The target was the mycothiol-dependent maleylpyruvate isomerase metal-binding domain-containing protein from an unclassified Chloroflexota bacterium.

Target sequence: MTALLERVAESWREFRGSVREDDLARVTSAGWRVRDLLAHVVGWEAETARRLAVFRHDGVQLEPLLPVDEFNSDSVSRYARLSATTLLDELDRTHRALVAEVGSLSDEQLRENGAWAAAIVAGNTFEHYAEHRQELPR

Starting nanobody, numbered sequentially along the chain: QVQLVESGGGLVQAGGSLRLSCAASGFTIIGAYMYWYRQAPGKEREWVAAINDDGDFIEYADSVKGRFTISRDNAKNTVYLQMNSLKPEDTAVYYCYVPKQQNYWGQGTQVTVSA

Predicted starting complex, target first:
Amino acid sequence: MTALLERVAESWREFRGSVREDDLARVTSAGWRVRDLLAHVVGWEAETARRLAVFRHDGVQLEPLLPVDEFNSDSVSRYARLSATTLLDELDRTHRALVAEVGSLSDEQLRENGAWAAAIVAGNTFEHYAEHRQELPR
Amino acid sequence: QVQLVESGGGLVQAGGSLRLSCAASGFTIIGAYMYWYRQAPGKEREWVAAINDDGDFIEYADSVKGRFTISRDNAKNTVYLQMNSLKPEDTAVYYCYVPKQQNYWGQGTQVTVSA
Repeated sequence: MTALLERVAESWREFRGSVREDDLARVTSAGWRVRDLLAHVVGWEAETARRLAVFRHDGVQLEPLLPVDEFNSDSVSRYARLSATTLLDELDRTHRALVAEVGSLSDEQLRENGAWAAAIVAGNTFEHYAEHRQELPR
Repeated sequence: QVQLVESGGGLVQAGGSLRLSCAASGFTIIGAYMYWYRQAPGKEREWVAAINDDGDFIEYADSVKGRFTISRDNAKNTVYLQMNSLKPEDTAVYYCYVPKQQNYWGQGTQVTVSA
């Protein structure tokens, strides 16, 4: 538990610290606006928290509800009209909710089925931030 | 695009060995947890083995512990499953799996163990 949360926290601090409010309209080398990248991260962290809650309650390893491209489009659309400040607040709130959901798992649940829960956290936090590192403005 | 391609399956006598490979493309396995699952006819997919990003966490399902070994070769972007002392009960399609934004699955490779 503690080592996973420490990796998440350290990678979050780096990821979050690389983005400021006045960066959100900038277009990355990949053609995304920074705000669309943030919406993409919000969407996947919220989905991960939902999957972990089901796992904690029912022991079920859910598939994500939508194909990747459709999910990403929905996330971008969902946050498209937020101000930069409100989007950053939502990013911070969603991440805190994910961290809280990880902390609600028992150590046994965290280890089950080859540490599946730890793996989806990793894939949607520190591994995910690393995948987008070159697109970040700072 | 994330792709996982399994190979190395086949027909083998009970007590024999096979080595499965999972070649990944569209991402590096460095920093990723990698998994083997299997599915026998008429059964649900079941977890077999897991290895974490740097190889210091390795776990197996009880039914294969001591007989199967998962390993990774980051330079080749490939994960392996060495299967020894094979039993008819090990007959299944074996899948490589990585939990990213989505659960990415390979196409599977058939392992058939004859009595």

All structures here were predicted, and every statement about binding rests on computed assessments of their interfaces rather than on measurement.

The first design changed the binder's Phe57 to Tyr in CDR2, a substitution predicted to be roughly neutral for affinity. Both rings lay against the target's Gly114 and Ala115, and the added hydroxyl found no partner, although binder Gln101 gained a hydrogen bond to target Asn124. The starting sequence remained the working design.

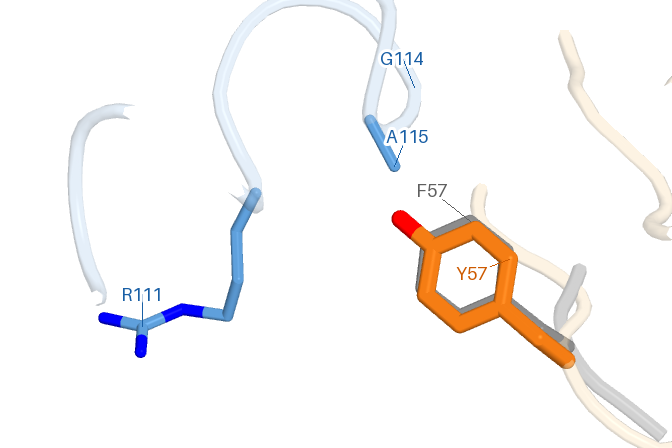
Phe57 to Tyr beside target Arg111, Gly114 and Ala115, with the old side chain in gray, the new one in orange and target residues in blue. The close-ups each come from a single predicted structure, whose polar contacts are dashed; the text follows the consensus of the predictions, so the two can differ.

When Ala50 to Leu was introduced into CDR2, predicted binding weakened sharply. The alanine methyl had sat against the target's Gly114, and with leucine the complex could no longer be modelled with confidence. There was probably too little room for the larger side chain, and Ala50 stayed.

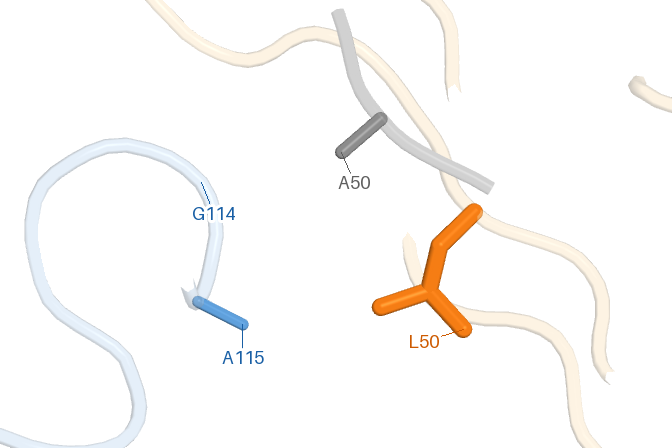
Ala50 to Leu near target Gly114 and Ala115.

With Gly31 to Leu in CDR1 and Gln102 to Gly in CDR3, modelled engagement with the target intensified greatly. Leu31 rested on the target's Glu127 and Ala130, where glycine had only grazed Glu127. Gly102 gave up the glutamine's packing on target Pro64, Pro67 and Val68 and its hydrogen bond to the Leu66 backbone, while binder Gln101 gained a bond to target Asn124. New CDR1 packing or a less crowded CDR3 could have been responsible. Both mutations entered the working design.

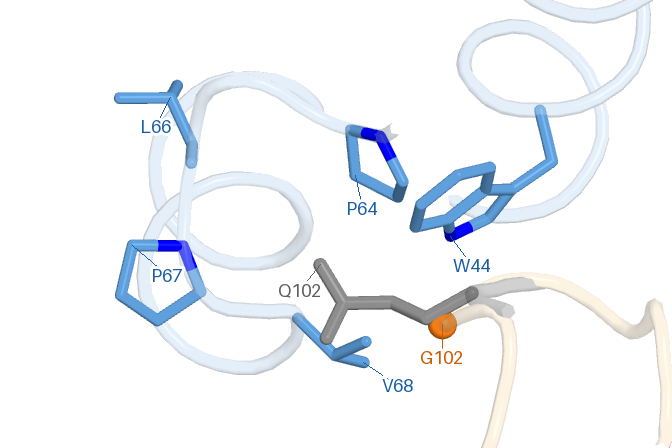
Gln102 to Gly beside target Trp44, Pro64, Leu66, Pro67 and Val68.

The Asn103 to Asp substitution in CDR3 enhanced predicted affinity. Asparagine had hydrogen-bonded to the target's Glu63, whereas aspartate formed a salt bridge with Arg51 and kept the packing on Pro64. The charge pair apparently outweighed the loosening of binder Leu31 from target Ala130 and the loss of Gln101's bond to Asn124. Asp103 was carried forward.

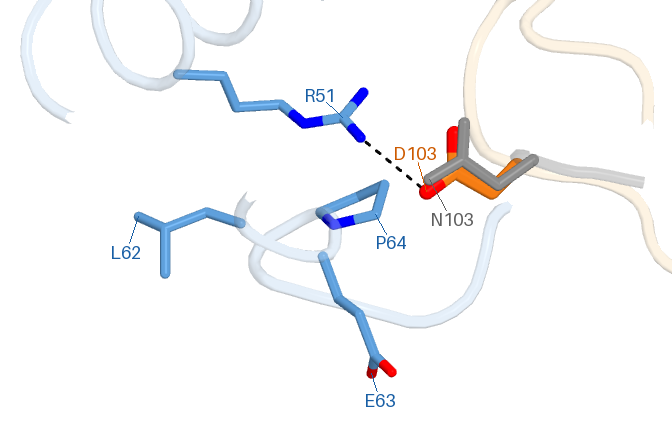
Asn103 to Asp among target Arg51, Leu62, Glu63 and Pro64.

Introducing Pro99 to Ile and Asp103 to His, both in CDR3, weakened predicted binding. Ile99 added the target's Trp116 to proline's contacts with Ala119 and Ile120. His103 also packed more widely, but made only a hydrogen bond to target Arg51 in place of the salt bridge. Binder Tyr35 and Tyr37 lost hydrogen bonds to the target's Trp116 backbone and Gln61, respectively. The extra packing seemed a poor trade for these polar contacts, and neither mutation was kept.

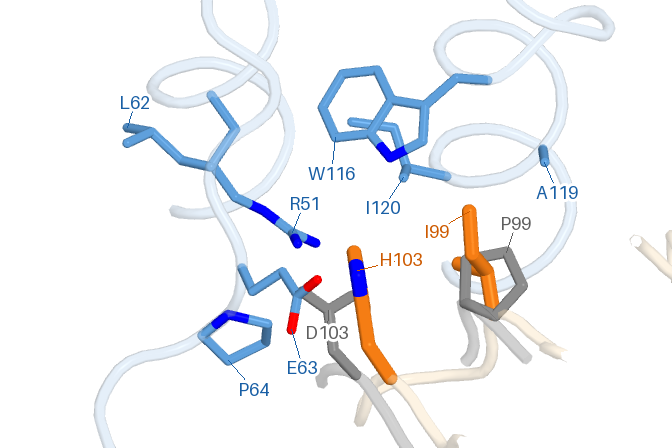
Asp103 to His and Pro99 to Ile, with target Arg51, Glu63, Pro64, Trp116, Ala119 and Ile120.

The Phe57 to Ile variant's predicted engagement faded markedly. The phenyl ring had covered the target's Gly114 and Ala115, but isoleucine made no stable contact, and binder Tyr35 also lost its packing on Gly114. The branched side chain may have disturbed how neighboring residues met this loop. The working design kept Phe57.

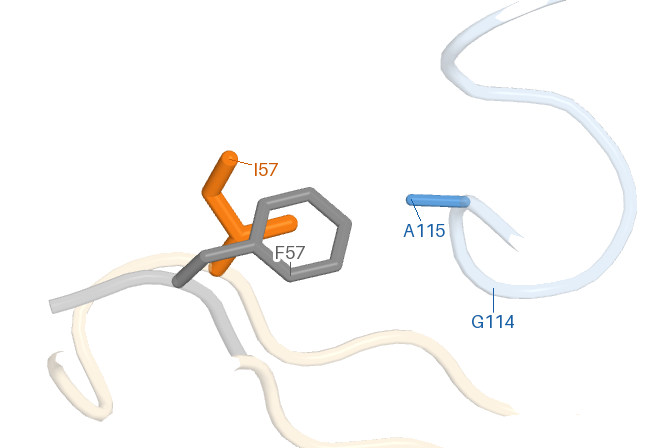
Phe57 to Ile beside target Gly114 and Ala115.

The paired CDR1 substitutions Leu31 to His and Tyr35 to Trp greatly reduced predicted affinity. Position 31 only skimmed the target's Glu127 and Ala130 with either residue. Tyr35 had hydrogen-bonded to the backbone of target Gly114, Ala115 and Trp116, and tryptophan retained only the Gly114 bond, though it still packed on Gly114 and Ala119. Losing the hydroxyl, which can both donate and accept hydrogen bonds, was the likelier cause, but it was not tested alone. Both mutations were dropped.

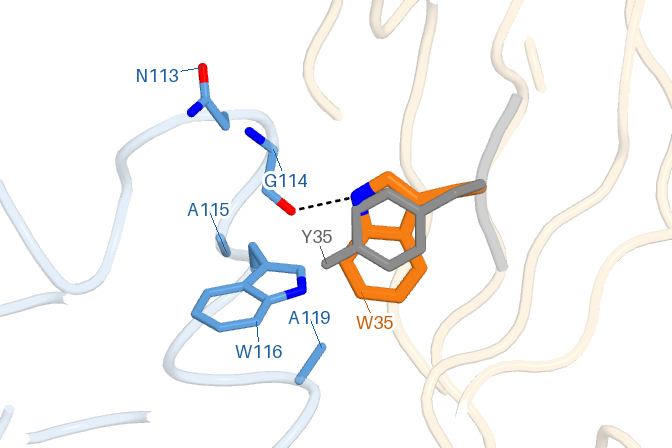
Tyr35 to Trp against target Asn113, Gly114, Ala115, Trp116 and Ala119.

When Tyr33 to Phe in CDR1 was combined with Asp103 to Ala, predicted binding became much weaker. Phe33 preserved the packing on the target's Ala119 and Ala122. Ala103 touched target Glu63 but lost both the Arg51 salt bridge and the Pro64 contact, while binder Trp105 gained a hydrogen bond to Glu63. The contacts pointed to the missing charge, without excluding a role for the tyrosine hydroxyl. The working design was unchanged.

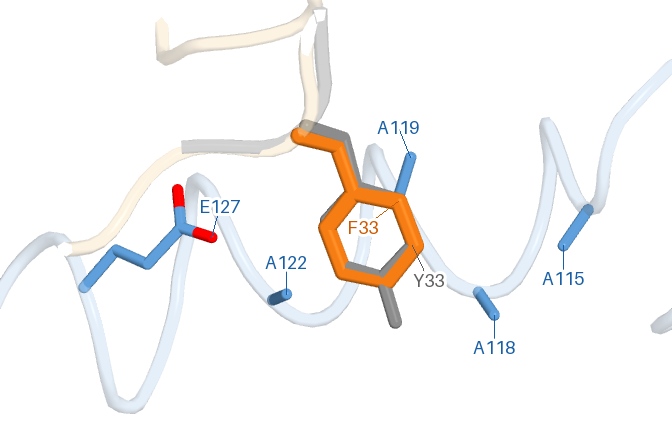
Tyr33 to Phe near target Ala115, Ala118, Ala119, Ala122 and Glu127.

The Gly102 to Leu variant's modelled engagement fell steeply. Leucine packed on the target's Pro64 and Val68, which glycine had only brushed, and some contacts appeared elsewhere, including a salt bridge from binder Asp54 to target Arg7. However, binder Asp103 came off Pro64, and Tyr37 lost its bond to target Gln61. This suggested that the loop benefited more from glycine's small size or backbone freedom than from added packing. Gly102 stayed.

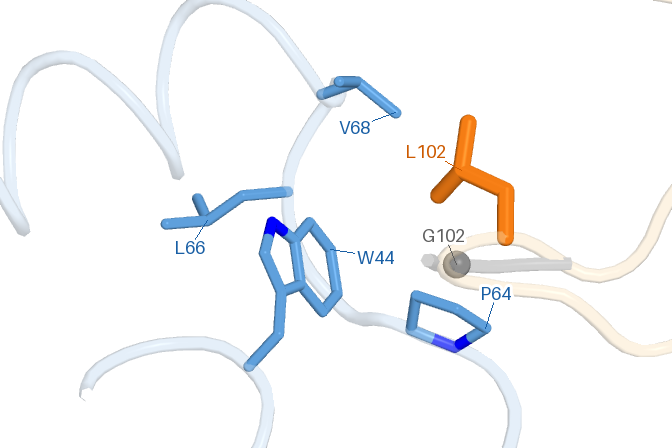
Gly102 to Leu beside target Trp44, Pro64, Leu66 and Val68.

The CDR2 substitutions Phe57 to Ser and Glu59 to Ser were together about neutral for predicted affinity. Ser57 lost the ring's contact with the target's Gly114 and Ala115, and position 59 stayed at the fringe of Gly114. The ring therefore looked dispensable, at least alongside Ser59, so its loss alone did not readily explain the isoleucine result. Neither serine was adopted.

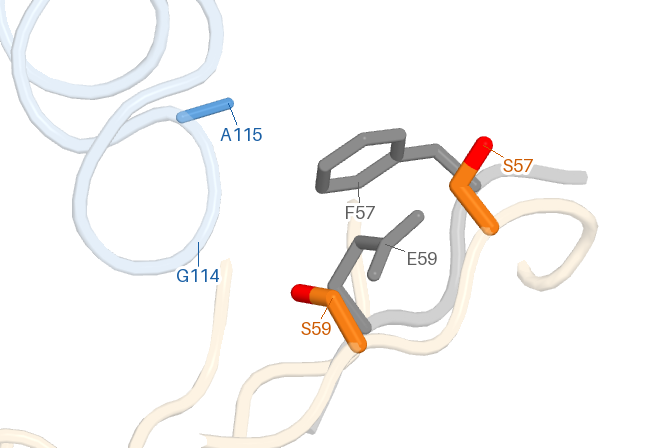
Phe57 to Ser and Glu59 to Ser near target Gly114 and Ala115.

With Ala32 to Leu in CDR1 and Pro99 to Val in CDR3, predicted binding improved. Leu32 packed on the target's Glu127, which alanine had hardly reached, and Val99 kept proline's contacts with Ala119 and Ile120. Binder Leu31 settled on Glu127 too, Gln101 hydrogen-bonded to it, and Asp53 no longer held its like charge nearby. Lys100 gained a backbone hydrogen bond to target Asn124. The pair seemed to improve the fit around Glu127, and both joined the working design.

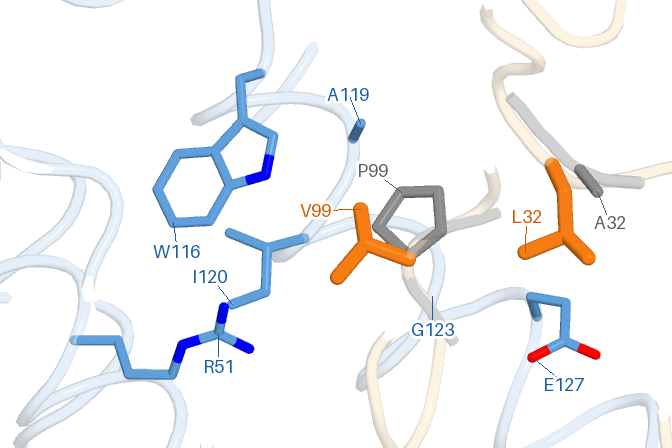
Pro99 to Val and Ala32 to Leu, with target Trp116, Ala119, Ile120, Gly123 and Glu127.

The variant carrying Leu32 to Lys and Gly102 to Trp was predicted to engage the target far less well. Lys32 exchanged packing for salt bridges with the target's Glu127 and Glu131, and Trp102 spread across Trp44, Pro64, Leu66, Pro67 and Val68. Meanwhile, binder Leu31 left Glu127, and Tyr33 left target Ala118 and Ala122. The attractive new contacts may have come at the cost of displacing CDR1, and the pair was discarded.

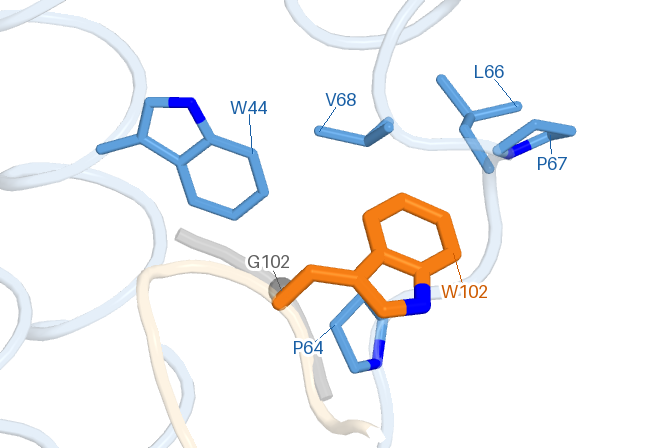
Gly102 to Trp against target Trp44, Pro64, Leu66, Pro67 and Val68.

The substitutions Tyr33 to Lys and, in CDR2, Asp53 to Gln strongly reduced predicted affinity. Lys33 hydrogen-bonded to the target's Gly114 backbone but abandoned the nonpolar patch of Ala118, Ala119 and Ala122. Gln53 traded a salt bridge with target Arg7 for a hydrogen bond to Glu127, and both CDR1 leucines lost their packing there. Either mutation could have done the damage, and neither was retained.

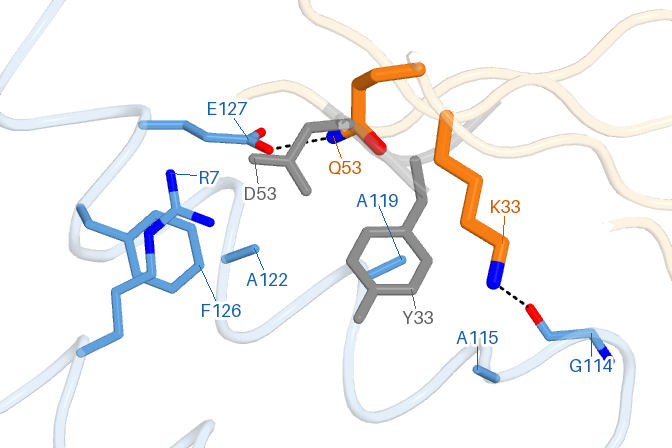
Tyr33 to Lys and Asp53 to Gln, with target Arg7, Gly114, Ala119, Ala122 and Glu127.

When Lys100 to Gln and Gly102 to Trp were introduced into CDR3, predicted binding weakened greatly. Gln100 lost lysine's salt bridge with the target's Glu131 and its backbone bond to Asn124. Trp102 again packed widely, now reaching target Phe71, and again CDR1 loosened, with both leucines leaving Glu127. The recurrence suggested that bulk at 102 shifted the binder, though the lost charge may also have mattered. The working design stood.

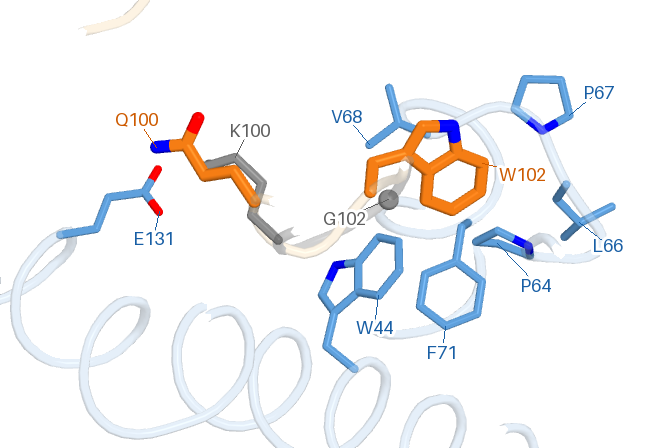
Gly102 to Trp and Lys100 to Gln, with target Trp44, Pro64, Val68, Phe71 and Glu131.

For the variant with Phe57 to His and, in CDR3, Tyr104 to Phe, predicted engagement remained about steady. His57 made no lasting contact with the target's Gly114 or Ala115, while Phe104 sat more closely on target Val68 than tyrosine had. Both positions may have been peripheral, or a small loss and gain may have cancelled. Neither mutation was carried forward.

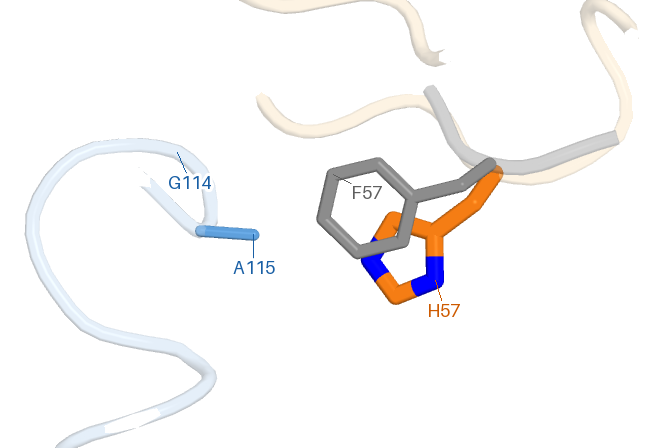
Phe57 to His beside target Gly114 and Ala115.

The substitutions Tyr33 to Met and, in CDR3, Tyr97 to Phe lowered predicted affinity by a large margin. Methionine made only glancing contacts where the ring had covered the target's Ala118, Ala119 and Ala122. Phe97 still packed on target Trp116 but had no hydroxyl to bond with it. Binder Tyr35 lost its own bond to Trp116, and the CDR1 leucines slipped off Glu127. A flexible chain probably suited the alanine patch less than a flat ring, although the two mutations were not separated. Both tyrosines stayed.

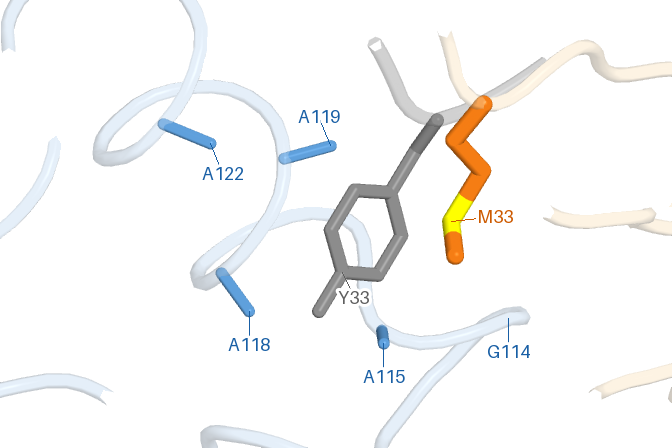
Tyr33 to Met near target Gly114, Ala115, Ala118, Ala119 and Ala122.

With Leu31 to Phe and Leu32 to Ile in CDR1, predicted binding weakened. Both leucines had packed on the target's Glu127, and their replacements scarcely touched it. Binder Gln101 lost its bond to that glutamate, and Tyr33 lost target Ala118 and Ala122. Since all these side chains were hydrophobic, shape seemed to be what mattered. The leucines were retained.

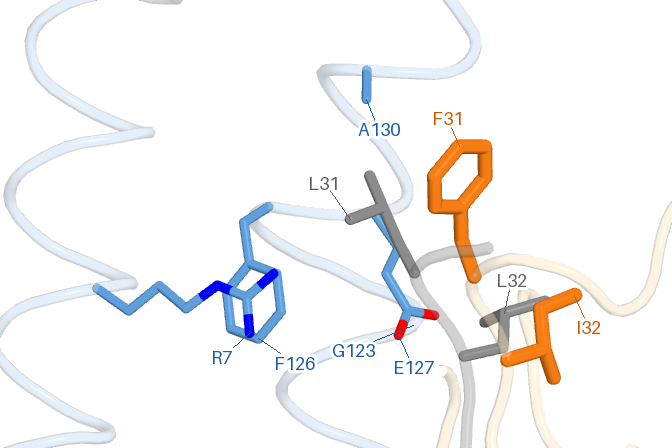
Leu31 to Phe and Leu32 to Ile, with target Arg7, Gly123, Phe126, Glu127 and Ala130.

The variant with Val99 to Ile and Asp103 to Asn showed much weaker modelled engagement. Ile99 moved from the target's Ala119 toward Trp116, while binder Tyr97 lost its packing and hydrogen bond there and Tyr35 lost its bond to the Trp116 backbone. Asn103 removed a like-charge approach to target Glu63 but also gave up the Arg51 salt bridge. Isoleucine may have crowded Trp116, though both designs containing it also lacked Asp103. The pair was not kept.

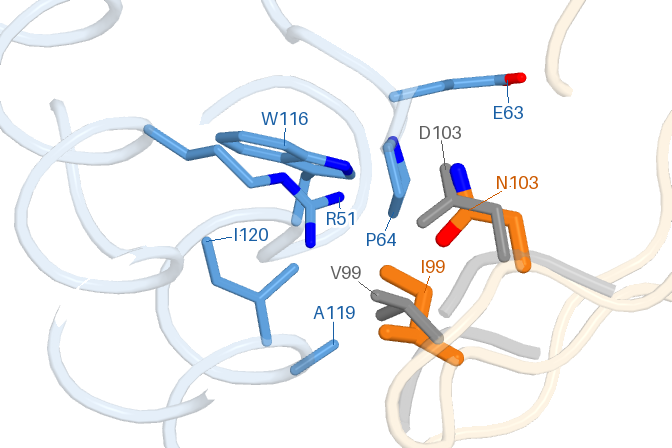
Val99 to Ile and Asp103 to Asn, with target Arg51, Glu63, Pro64, Trp116, Ala119 and Ile120.

The best design overall carried Gly31 to Leu, Ala32 to Leu, Pro99 to Val, Gln102 to Gly and Asn103 to Asp. Its interface was modelled with confidence, and its predicted binding was far better than that of the starting nanobody.

Final sequence: QVQLVESGGGLVQAGGSLRLSCAASGFTIILLYMYWYRQAPGKEREWVAAINDDGDFIEYADSVKGRFTISRDNAKNTVYLQMNSLKPEDTAVYYCYVVKQGDYWGQGTQVTVSA

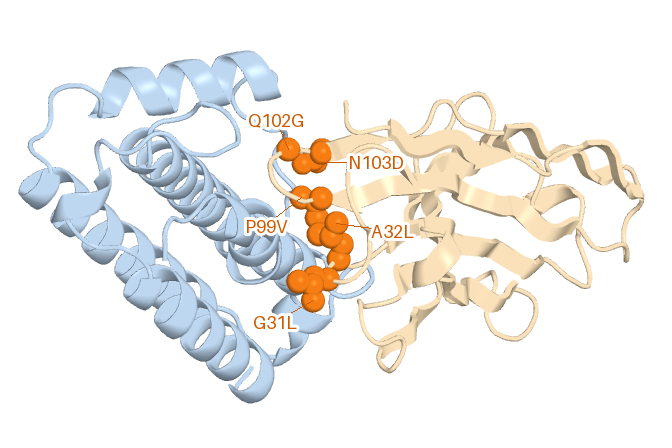
The whole final complex, with the target in pale blue, the binder in pale orange and the side chains that differ from the start as orange spheres.

Overall, the predictions favored a binder that lay closely along the target from Gly114 to Glu131. Tyr33 covered the target's alanine patch, Tyr35 bonded to the backbone from Gly114 to Trp116, and Tyr97 held Trp116. Compact binder residues suited the tight spots, with Ala50 against Gly114 and Val99 against Ala119 and Ile120, while leucines at 31 and 32 fitted against Glu127. The favored design paired binder Asp103 with target Arg51, Asp53 with Arg7 and Lys100 with Glu131, although only Asp103 was tested alone. Binder Trp47, Tyr37 and Gln101, never mutated, added contacts with target Asn113, Gln61 and the Trp44 and His128 pair, respectively.

The predictions disfavored leucine at binder position 50, bulk in place of Gly102, and isoleucine at 57, a position that otherwise tolerated several residues. Designs that replaced Tyr33, Tyr35, Tyr97 or Asp103, always alongside another mutation, also fared worse. Added contacts were not enough to improve predicted binding when they came with the loss of existing packing and hydrogen bonds.